The target was the hemin receptor from Burkholderiales.

Target sequence: MDQQTITLVQDSWAKVIPIAPAAGALFYANLFEADPSLKALFKGDMTQQASKLMQMINAAVAKLDDLDSLVPVLQQLGQRHSTYGVQPAHYDTVGAALLKTIEQGLGPAFTPATKEAWASVYGLIASVMMAETNAKA

Starting nanobody (VHH), numbered sequentially along the chain: QVQLQESGGGLVQAGGSLRLSCAASGTIFSVTINGWYRQAPGKQREWVAGIFSTGKIVYADFVKGRFTISRDNAKNTVFLQMNSLKPEDTAVYYCNRIVFGEDGAAYPWGKGTQVTVSS

Predicted structure:
Amino acid sequence: MDQQTITLVQDSWAKVIPIAPAAGALFYANLFEADPSLKALFKGDMTQQASKLMQMINAAVAKLDDLDSLVPVLQQLGQRHSTYGVQPAHYDTVGAALLKTIEQGLGPAFTPATKEAWASVYGLIASVMMAETNAKA
Amino acid sequence: QVQLQESGGGLVQAGGSLRLSCAASGTIFSVTINGWYRQAPGKQREWVAGIFSTGKIVYADFVKGRFTISRDNAKNTVFLQMNSLKPEDTAVYYCNRIVFGEDGAAYPWGKGTQVTVSS
Repeated sequence: MDQQTITLVQDSWAKVIPIAPAAGALFYANLFEADPSLKALFKGDMTQQASKLMQMINAAVAKLDDLDSLVPVLQQLGQRHSTYGVQPAHYDTVGAALLKTIEQGLGPAFTPATKEAWASVYGLIASVMMAETNAKA
Repeated sequence: QVQLQESGGGLVQAGGSLRLSCAASGTIFSVTINGWYRQAPGKQREWVAGIFSTGKIVYADFVKGRFTISRDNAKNTVFLQMNSLKPEDTAVYYCNRIVFGEDGAAYPWGKGTQVTVSS
């Protein structure tokens, strides 16, 4: 992953951090608008799940320049989502919802270059998480 | 440095309603998000509701349709209408603004407004 991509994601995420609880709520709103059936996978306290999601994104973003540290975190996350019945197609929907959320949170600062950087980072994240799921087949 | 002033709190019986106001002095209403937060004794401050500059509104899960955030750009004021209040809603309520592009800086928290819900 090139340094420009890492910098774009890390700099833009720093702007989202002060609104992390609102951004988490927005993400789940966008996700469930896109696919209401996913709501069944996220039963329970959505405030706690939103907080955990923001913490996980923050940890992953902090480690973008250290893939050896990042991959085990993502593999563990993929195992947990597979246990909850998350399917490969859901990762595409999740990615679209995440990008929309960051766009809404950044407004004019969400440049095309920032969008491409987040799409690249999410693509890596999803591929690692899905590889763990497929390994069980 | 802009200061935010919360008002409209008070003592209310369970099931009652309050309307909180958040006025900003001298600042035009041009922010990424306006938020309401609350802090109960011995607990961490928690997010309650937000309204983005785009008009998109989001709520914490515990709100369950009981609260409504709104804004009046002409008065530079944000509101929180709180209905069906419960004793667990007892807290000091704070408003907050995030201005896009401020590097890790948040506006200073105000004094807040006390909401006390009796059983």

All structures and binding outcomes described here were computational predictions, not measurements.

## Variant 1: T54D

The change T54D, in the binder's CDR2, was predicted to boost binding. Thr54 had made no lasting contact, whereas Asp54 formed a hydrogen bond with target Gln104, plausibly because a carboxylate is a good acceptor for a glutamine amide. Elsewhere, binder Thr32 gained a hydrogen bond to the backbone of target Gly105 and binder Tyr107 settled against target Pro18, while binder Val58 left target Ala22. This variant became the current lead.

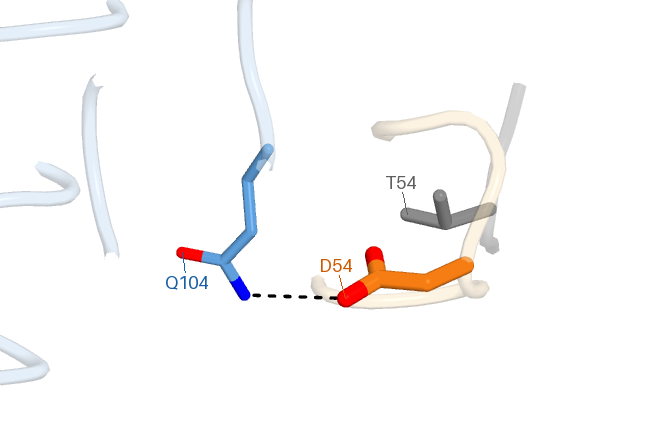
T54D beside target Gln104, with the old side chain in gray, the new one in orange and the target in blue. These views use one predicted model apiece and draw its polar contacts as dashes; a bond that most other predictions lack is treated as absent in the text.

## Variant 2: F52L

Also in CDR2, F52L was predicted to diminish binding sharply. Phe52 had rested against target Ala22, Leu26 and Gln104, but with leucine the nanobody could not be placed reliably. Leucine is hydrophobic too, so the size and flat face of the ring probably mattered. The current lead was kept.

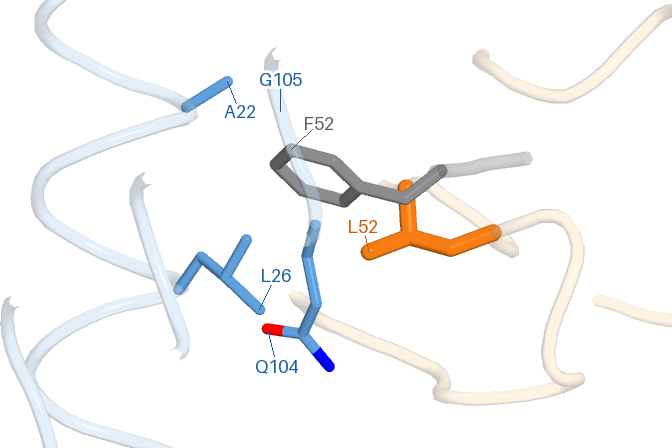
F52L with target Ala22, Leu26, Gln104 and Gly105.

## Variant 3: F52G

Removing the same side chain altogether, with F52G, was predicted to destabilize the complex severely. Gly52 only grazed target Gln104 and lost the packing against Ala22 and Leu26. Binder Ser53 gained hydrogen bonds to the target backbone at Glu103 and Gln104, but these apparently could not replace the nonpolar contact. Phe52 stayed.

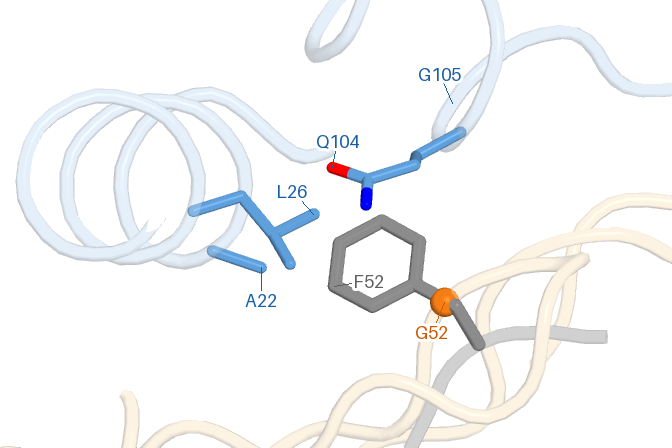
F52G with target Ala22, Leu26, Gln104 and Gly105.

## Variant 4: K56S

The CDR2 change K56S was predicted to leave binding essentially unchanged. Lys56 had lain against target Leu26 and formed a salt bridge with target Glu33; Ser56 instead hydrogen-bonded to target Gln104. Binder Val58 regained target Ala22, while binder Thr32 and Tyr107 lost the contacts acquired in variant 1. Gains and losses seemed to cancel, and the change was not carried forward.

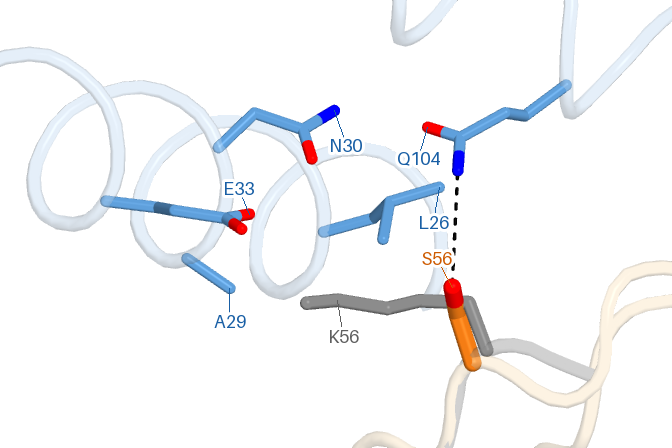
K56S with target Leu26, Ala29, Asn30, Glu33 and Gln104.

## Variant 5: F100I

In CDR3, F100I was predicted to stabilize the complex. Phe100 had leaned on Pro108 and Ala109 in a target loop, whereas Ile100 met the target's helical residues Lys15 and Leu106. The backbones of binder Gly101 and Glu102 gained hydrogen bonds to target Lys15, and Glu102 also touched target Thr111, although binder Thr32 lost its bond to target Gly105. The compact, branched side chain may have let CDR3 sit closer to the helices. This became the current lead.

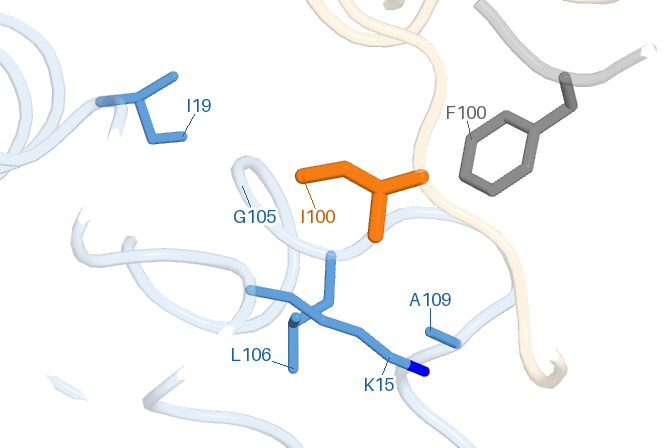
F100I with target Lys15, Ile19, Gly105, Leu106 and Ala109, the old binder superimposed on the new pose.

## Variant 6: Y107D

Y107D, further along CDR3, was predicted to diminish binding. Tyr107 had covered target Pro18 and hydrogen-bonded to the backbone of target Lys15, while the shorter Asp107 made no stable contact. The hydrogen bonds from binder Gly101 and Glu102 to target Lys15, and from binder Asp61 to the backbone of target Met46, also disappeared. Aromatic rings stack well on proline, and leaving Pro18 without one probably contributed. The change was dropped.

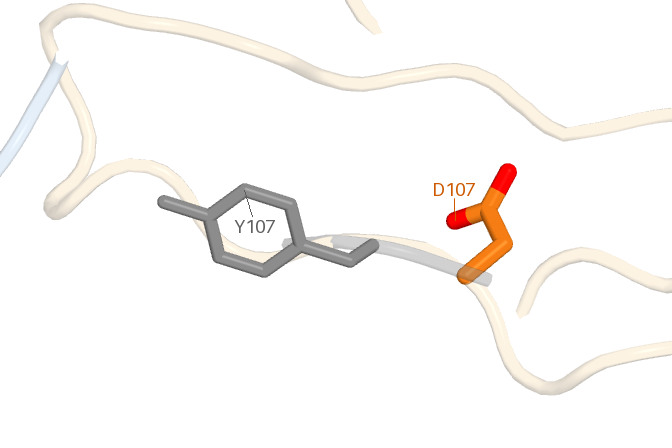
Y107D, with the old binder superimposed on the new pose and no target residue near enough to be drawn.

## Variant 7: T32N, V99W and A106G

Together, T32N in CDR1 and V99W and A106G in CDR3 were predicted to boost binding. Thr32 had only brushed target Gln104 and Gly105, whereas Asn32 hydrogen-bonded to the target backbone at Gly105 and Leu106. An amide suits such a helix end, where backbone carbonyls often lack partners. Binder positions 99 and 106 made no persistent contact before or after, and binder Asp61 lost its packing against target Thr47. Asn32 offered the most visible explanation, but its effect was not isolated. All three changes entered the current lead.

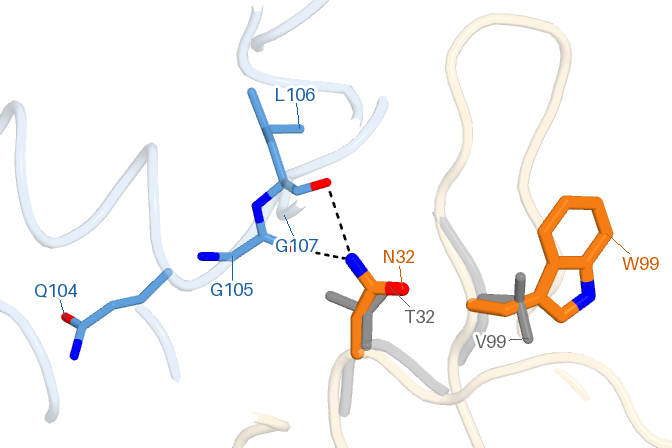
T32N and V99W with target Gln104, Gly105, Leu106 and Gly107.

## Variant 8: I98Y

The CDR3 change I98Y was predicted to destabilize the complex strongly. Tyr98 kept isoleucine's contact with target Ile19 and added target Pro18. However, binder Gly101 and Glu102 lost their hydrogen bonds to target Lys15, and binder Asp61 lost its bond to the backbone of target Thr47. With binder Tyr107 already on Pro18, another ring may have crowded the loop. The current lead kept Ile98.

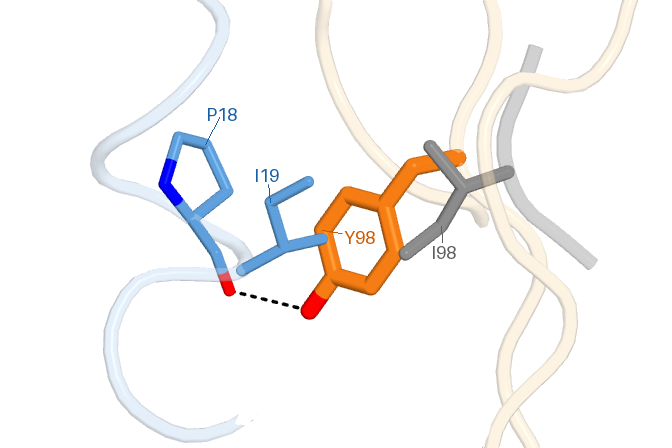
I98Y with target Pro18 and Ile19.

## Variant 9: I33L

I33L, in CDR1, was predicted to diminish binding greatly. Leu33 still touched target Ile19 and also reached Ala22, but hydrogen bonds from binder Asn32, Asp61 and Gly101 to target Leu106, Thr47 and Lys15, respectively, were lost. Leucine and isoleucine differ only in branching, so the new shape may have nudged the binder out of register. The change was discarded.

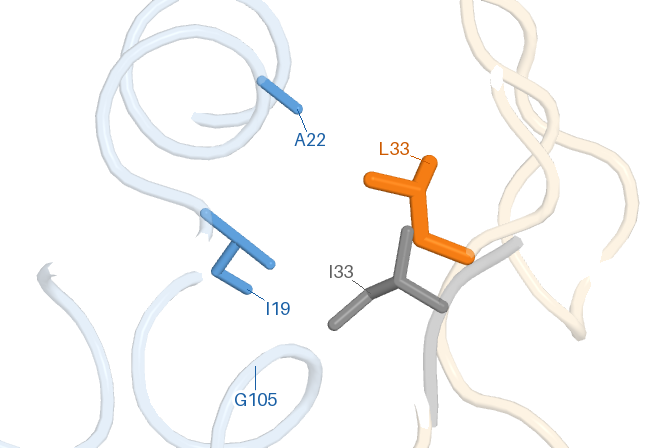
I33L with target Ile19, Ala22 and Gly105.

## Variant 10: I33L, Y59R and Y107V

Combining I33L with Y59R in CDR2 and Y107V in CDR3 was predicted to destabilize the complex severely. Leu33 again touched target Ile19 and Ala22, and Arg59 lost tyrosine's faint contact with target Ala25. Val107 kept neither the packing on target Pro18 nor the bond to target Lys15, and binder Phe52 slipped off target Gln104. Since I33L was already costly alone, the share of the other changes was unclear. None was kept.

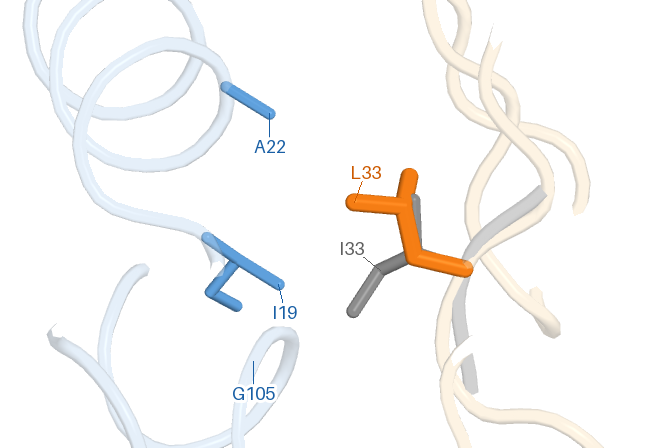
I33L in the combined variant, with target Ile19, Ala22 and Gly105.

## Variant 11: K56S, Y59M and I100W

The CDR2 changes K56S and Y59M, joined by I100W in CDR3, were predicted to diminish binding sharply. No dependable bound arrangement emerged, so new contacts could not be read. K56S had been neutral in an earlier lead, and Tyr59 only skimmed target Ala25. Tryptophan may have been too bulky for Ile100's place against target Lys15 and Leu106, though it was not tested alone. The current lead stood.

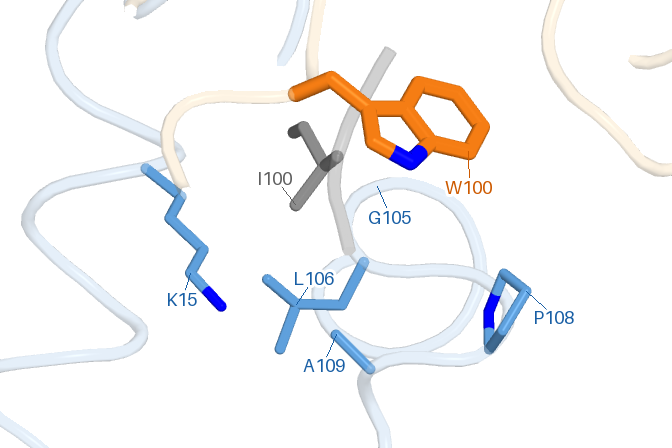
I100W with target Lys15, Gly105, Leu106, Pro108 and Ala109.

## Variant 12: F52I, K56R and G101K

A variant carrying F52I and K56R in CDR2 and G101K in CDR3 was predicted to destabilize the complex greatly, and its position on the target was uncertain. In the current lead, Phe52 covered target Ala22, Leu26, Gln104 and Gly105, Lys56 paired with target Glu33, and the Gly101 backbone bonded to target Lys15. Losing the ring fitted the earlier results at position 52, but the other changes could also have contributed. All were dropped.

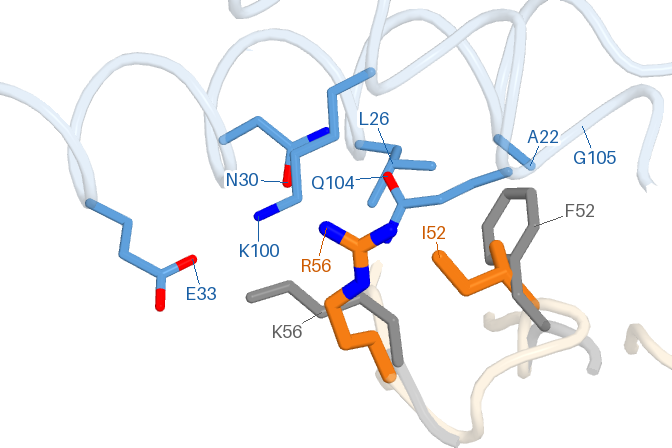
K56R and F52I superimposed on the earlier design's pose, with target residues including Ala22, Leu26, Glu33 and Gln104.

## Variant 13: I33L, I57P and Y107N

I33L with I57P in CDR2 and Y107N in CDR3 was predicted to diminish binding steeply. Leu33 again added target Ala22 to its contact with Ile19, and binder position 57 remained out of contact. Asn107 gave up tyrosine's hold on target Lys15 and Pro18. Hydrogen bonds from binder Asp61 to target Met46 and Thr47, and from binder Gly101 to target Lys15, also vanished. These losses echoed variants 6 and 9, and proline may additionally have strained CDR2. The current lead was unchanged.

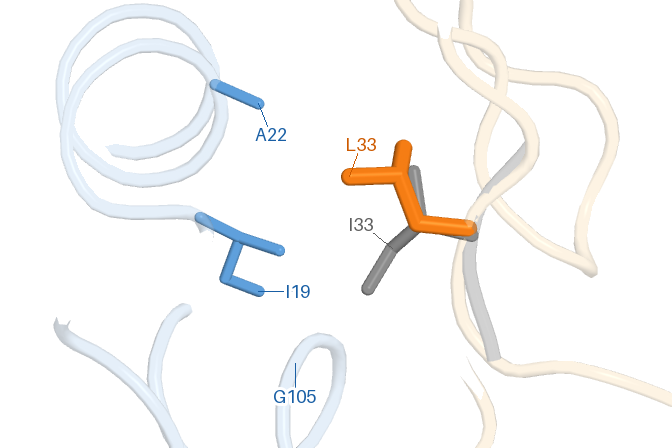
I33L in this variant, with target Ile19, Ala22 and Gly105.

## Variant 14: I100T, D103S and Y107F

Three CDR3 changes, I100T, D103S and Y107F, were predicted to destabilize the complex strongly. Thr100 traded packing on target Lys15 and Leu106 for a hydrogen bond to the Lys15 backbone, and Ser103 lost a marginal contact with that lysine. Phe107, lacking tyrosine's hydroxyl, held neither target Lys15 nor Pro18. Binder Trp99 now met target Gly105 and Leu106, while binder Asn32 lost its bonds to them and binder Ile33 left target Ile19. This suggested a broad rearrangement, and the changes were rejected.

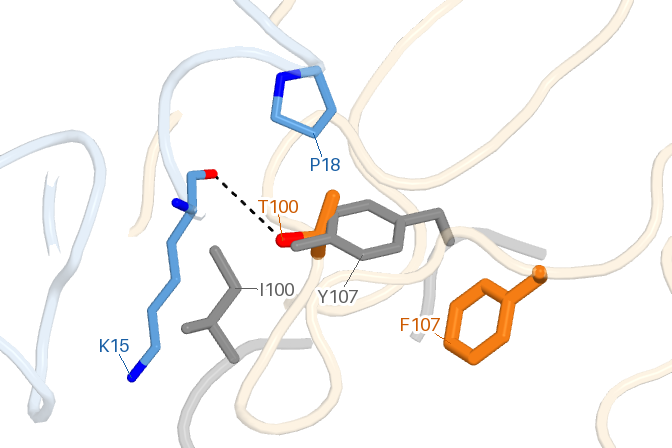
I100T and Y107F with target Lys15 and Pro18, the old binder superimposed on the new pose.

## Variant 15: D54Y

In CDR2, D54Y was predicted to diminish binding greatly. Tyr54 lay against target Gln104 instead of hydrogen-bonding to it. Binder Phe52, Ile100 and Glu102 also lost packing against target Gly105, Leu106 and Thr111, respectively. The site appeared to prefer a small acceptor, with the large ring perhaps displacing the binder. Asp54 stayed.

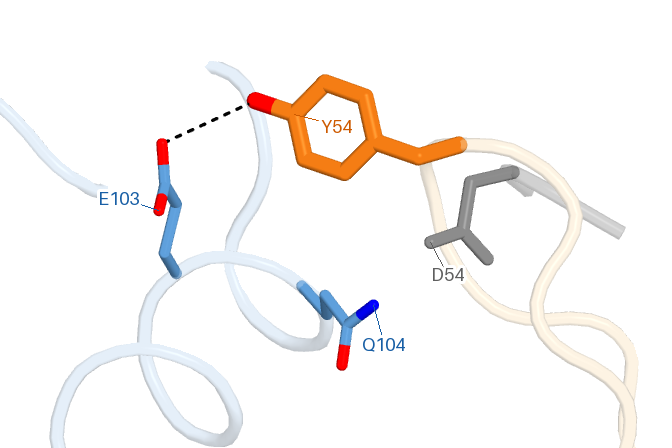
D54Y with target Glu103 and Gln104.

## Variant 16: V58M

Lengthening a CDR2 side chain with V58M was predicted to destabilize the complex severely. Met58 kept valine's contacts with target Ala25 and Leu26 and added Ala29, while binder Asn32 lost its hydrogen bond to target Gly105. These modest differences did not explain so large an effect. Val58 was retained.

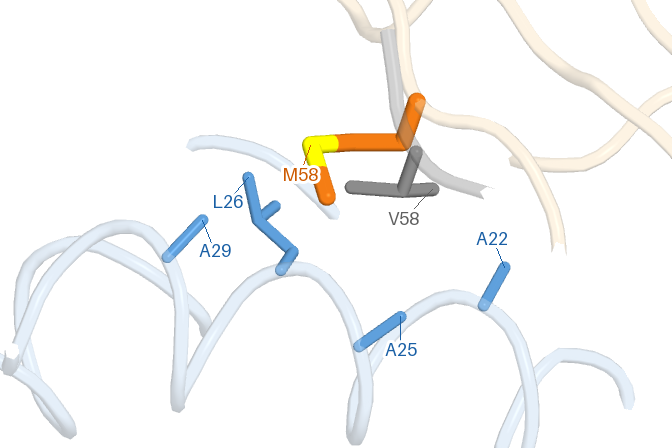
V58M with target Ala22, Ala25, Leu26 and Ala29.

## Variant 17: F52W, E102I and Y107N

F52W in CDR2, with E102I and Y107N in CDR3, was predicted to diminish binding sharply, and the complex could not be modelled with confidence. Tryptophan may have overfilled the space Phe52 occupied between the target helices. However, binder Glu102 and Tyr107 had both bonded to target Lys15 and had touched target Thr111 and Pro18, respectively, so no single change could be blamed. None was adopted.

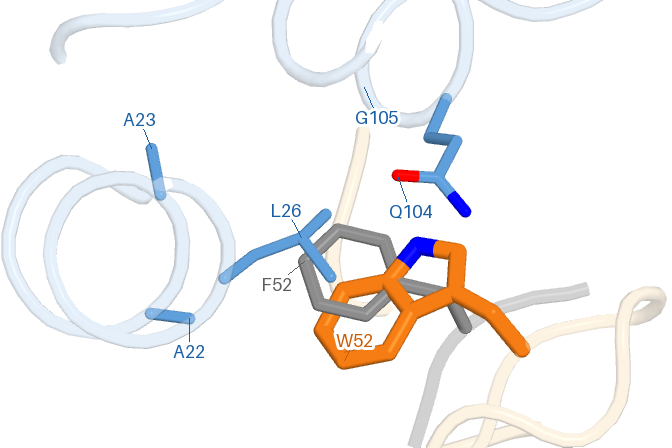
F52W with target Ala22, Ala23, Leu26, Gln104 and Gly105.

## Variant 18: S53R, I98Y and Y107D

S53R in CDR2, with I98Y and Y107D in CDR3, was predicted to boost binding. Arg53 reached target Pro108, where serine had made no lasting contact. Tyr98 kept the contact with target Ile19, covered Pro18 and hydrogen-bonded to the Lys15 backbone, while binder Asp107 only grazed that proline. The gain came despite lost hydrogen bonds from binder Asp61 to target Met46 and from binder Gly101 and Glu102 to target Lys15.

I98Y and Y107D had each been unfavorable alone. Here Tyr98 took over the contacts of Tyr107, suggesting that this patch suited one tyrosine better than two or none. The contribution of Arg53 could not be separated. All three changes were kept.

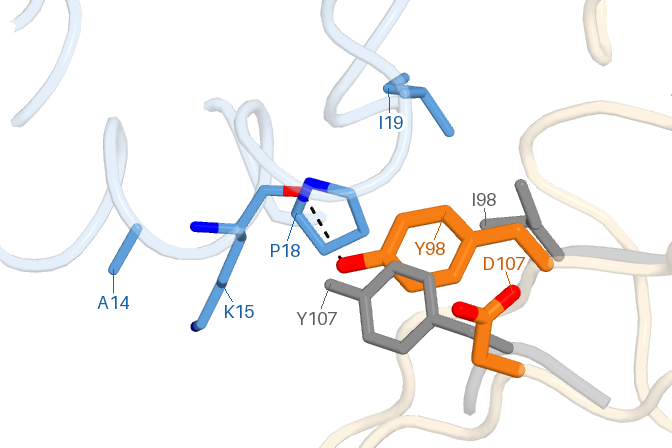
I98Y and Y107D with target Ala14, Lys15, Pro18 and Ile19.

## The resulting design

Variant 18 was the best overall, carrying T32N, S53R, T54D, I98Y, V99W, F100I, A106G and Y107D. It was predicted to bind far better than the starting nanobody, with a confidently modelled interface.

Its sequence: QVQLQESGGGLVQAGGSLRLSCAASGTIFSVNINGWYRQAPGKQREWVAGIFRDGKIVYADFVKGRFTISRDNAKNTVFLQMNSLKPEDTAVYYCNRYWIGEDGAGDPWGKGTQVTVSS

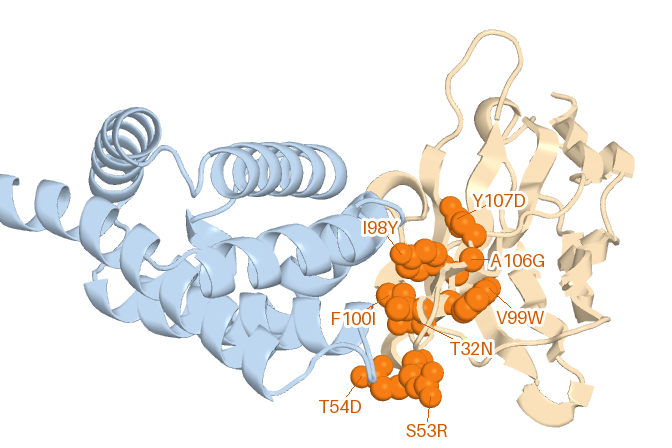
The whole final complex, with the target in pale blue, the binder in pale orange and side chains that differ from the start as orange spheres.

The predictions favored a closely fitted hydrophobic core against the target surface from Ile19 to Leu26, supplied by binder Ile33, framework Trp47 (never varied), Phe52 and Val58. Around it, they favored a small acceptor at binder position 54 for target Gln104, a compact hydrophobic side chain at 100 for target Lys15 and Leu106, and a single tyrosine, at 98 or 107, for target Pro18 and the Lys15 backbone. Binder Asn32 and Arg53 added contacts along the target from Gly105 to Pro108, though each was tested only in combination. The salt bridge from binder Lys56 to target Glu33 appeared replaceable.

The predictions argued against replacing binder Phe52, shifting the branch at 33, lengthening 58, placing a large ring at 54 or 100, and either crowding target Pro18 or leaving it uncovered. Extra packing at one position tended not to pay when it cost hydrogen bonds to the target.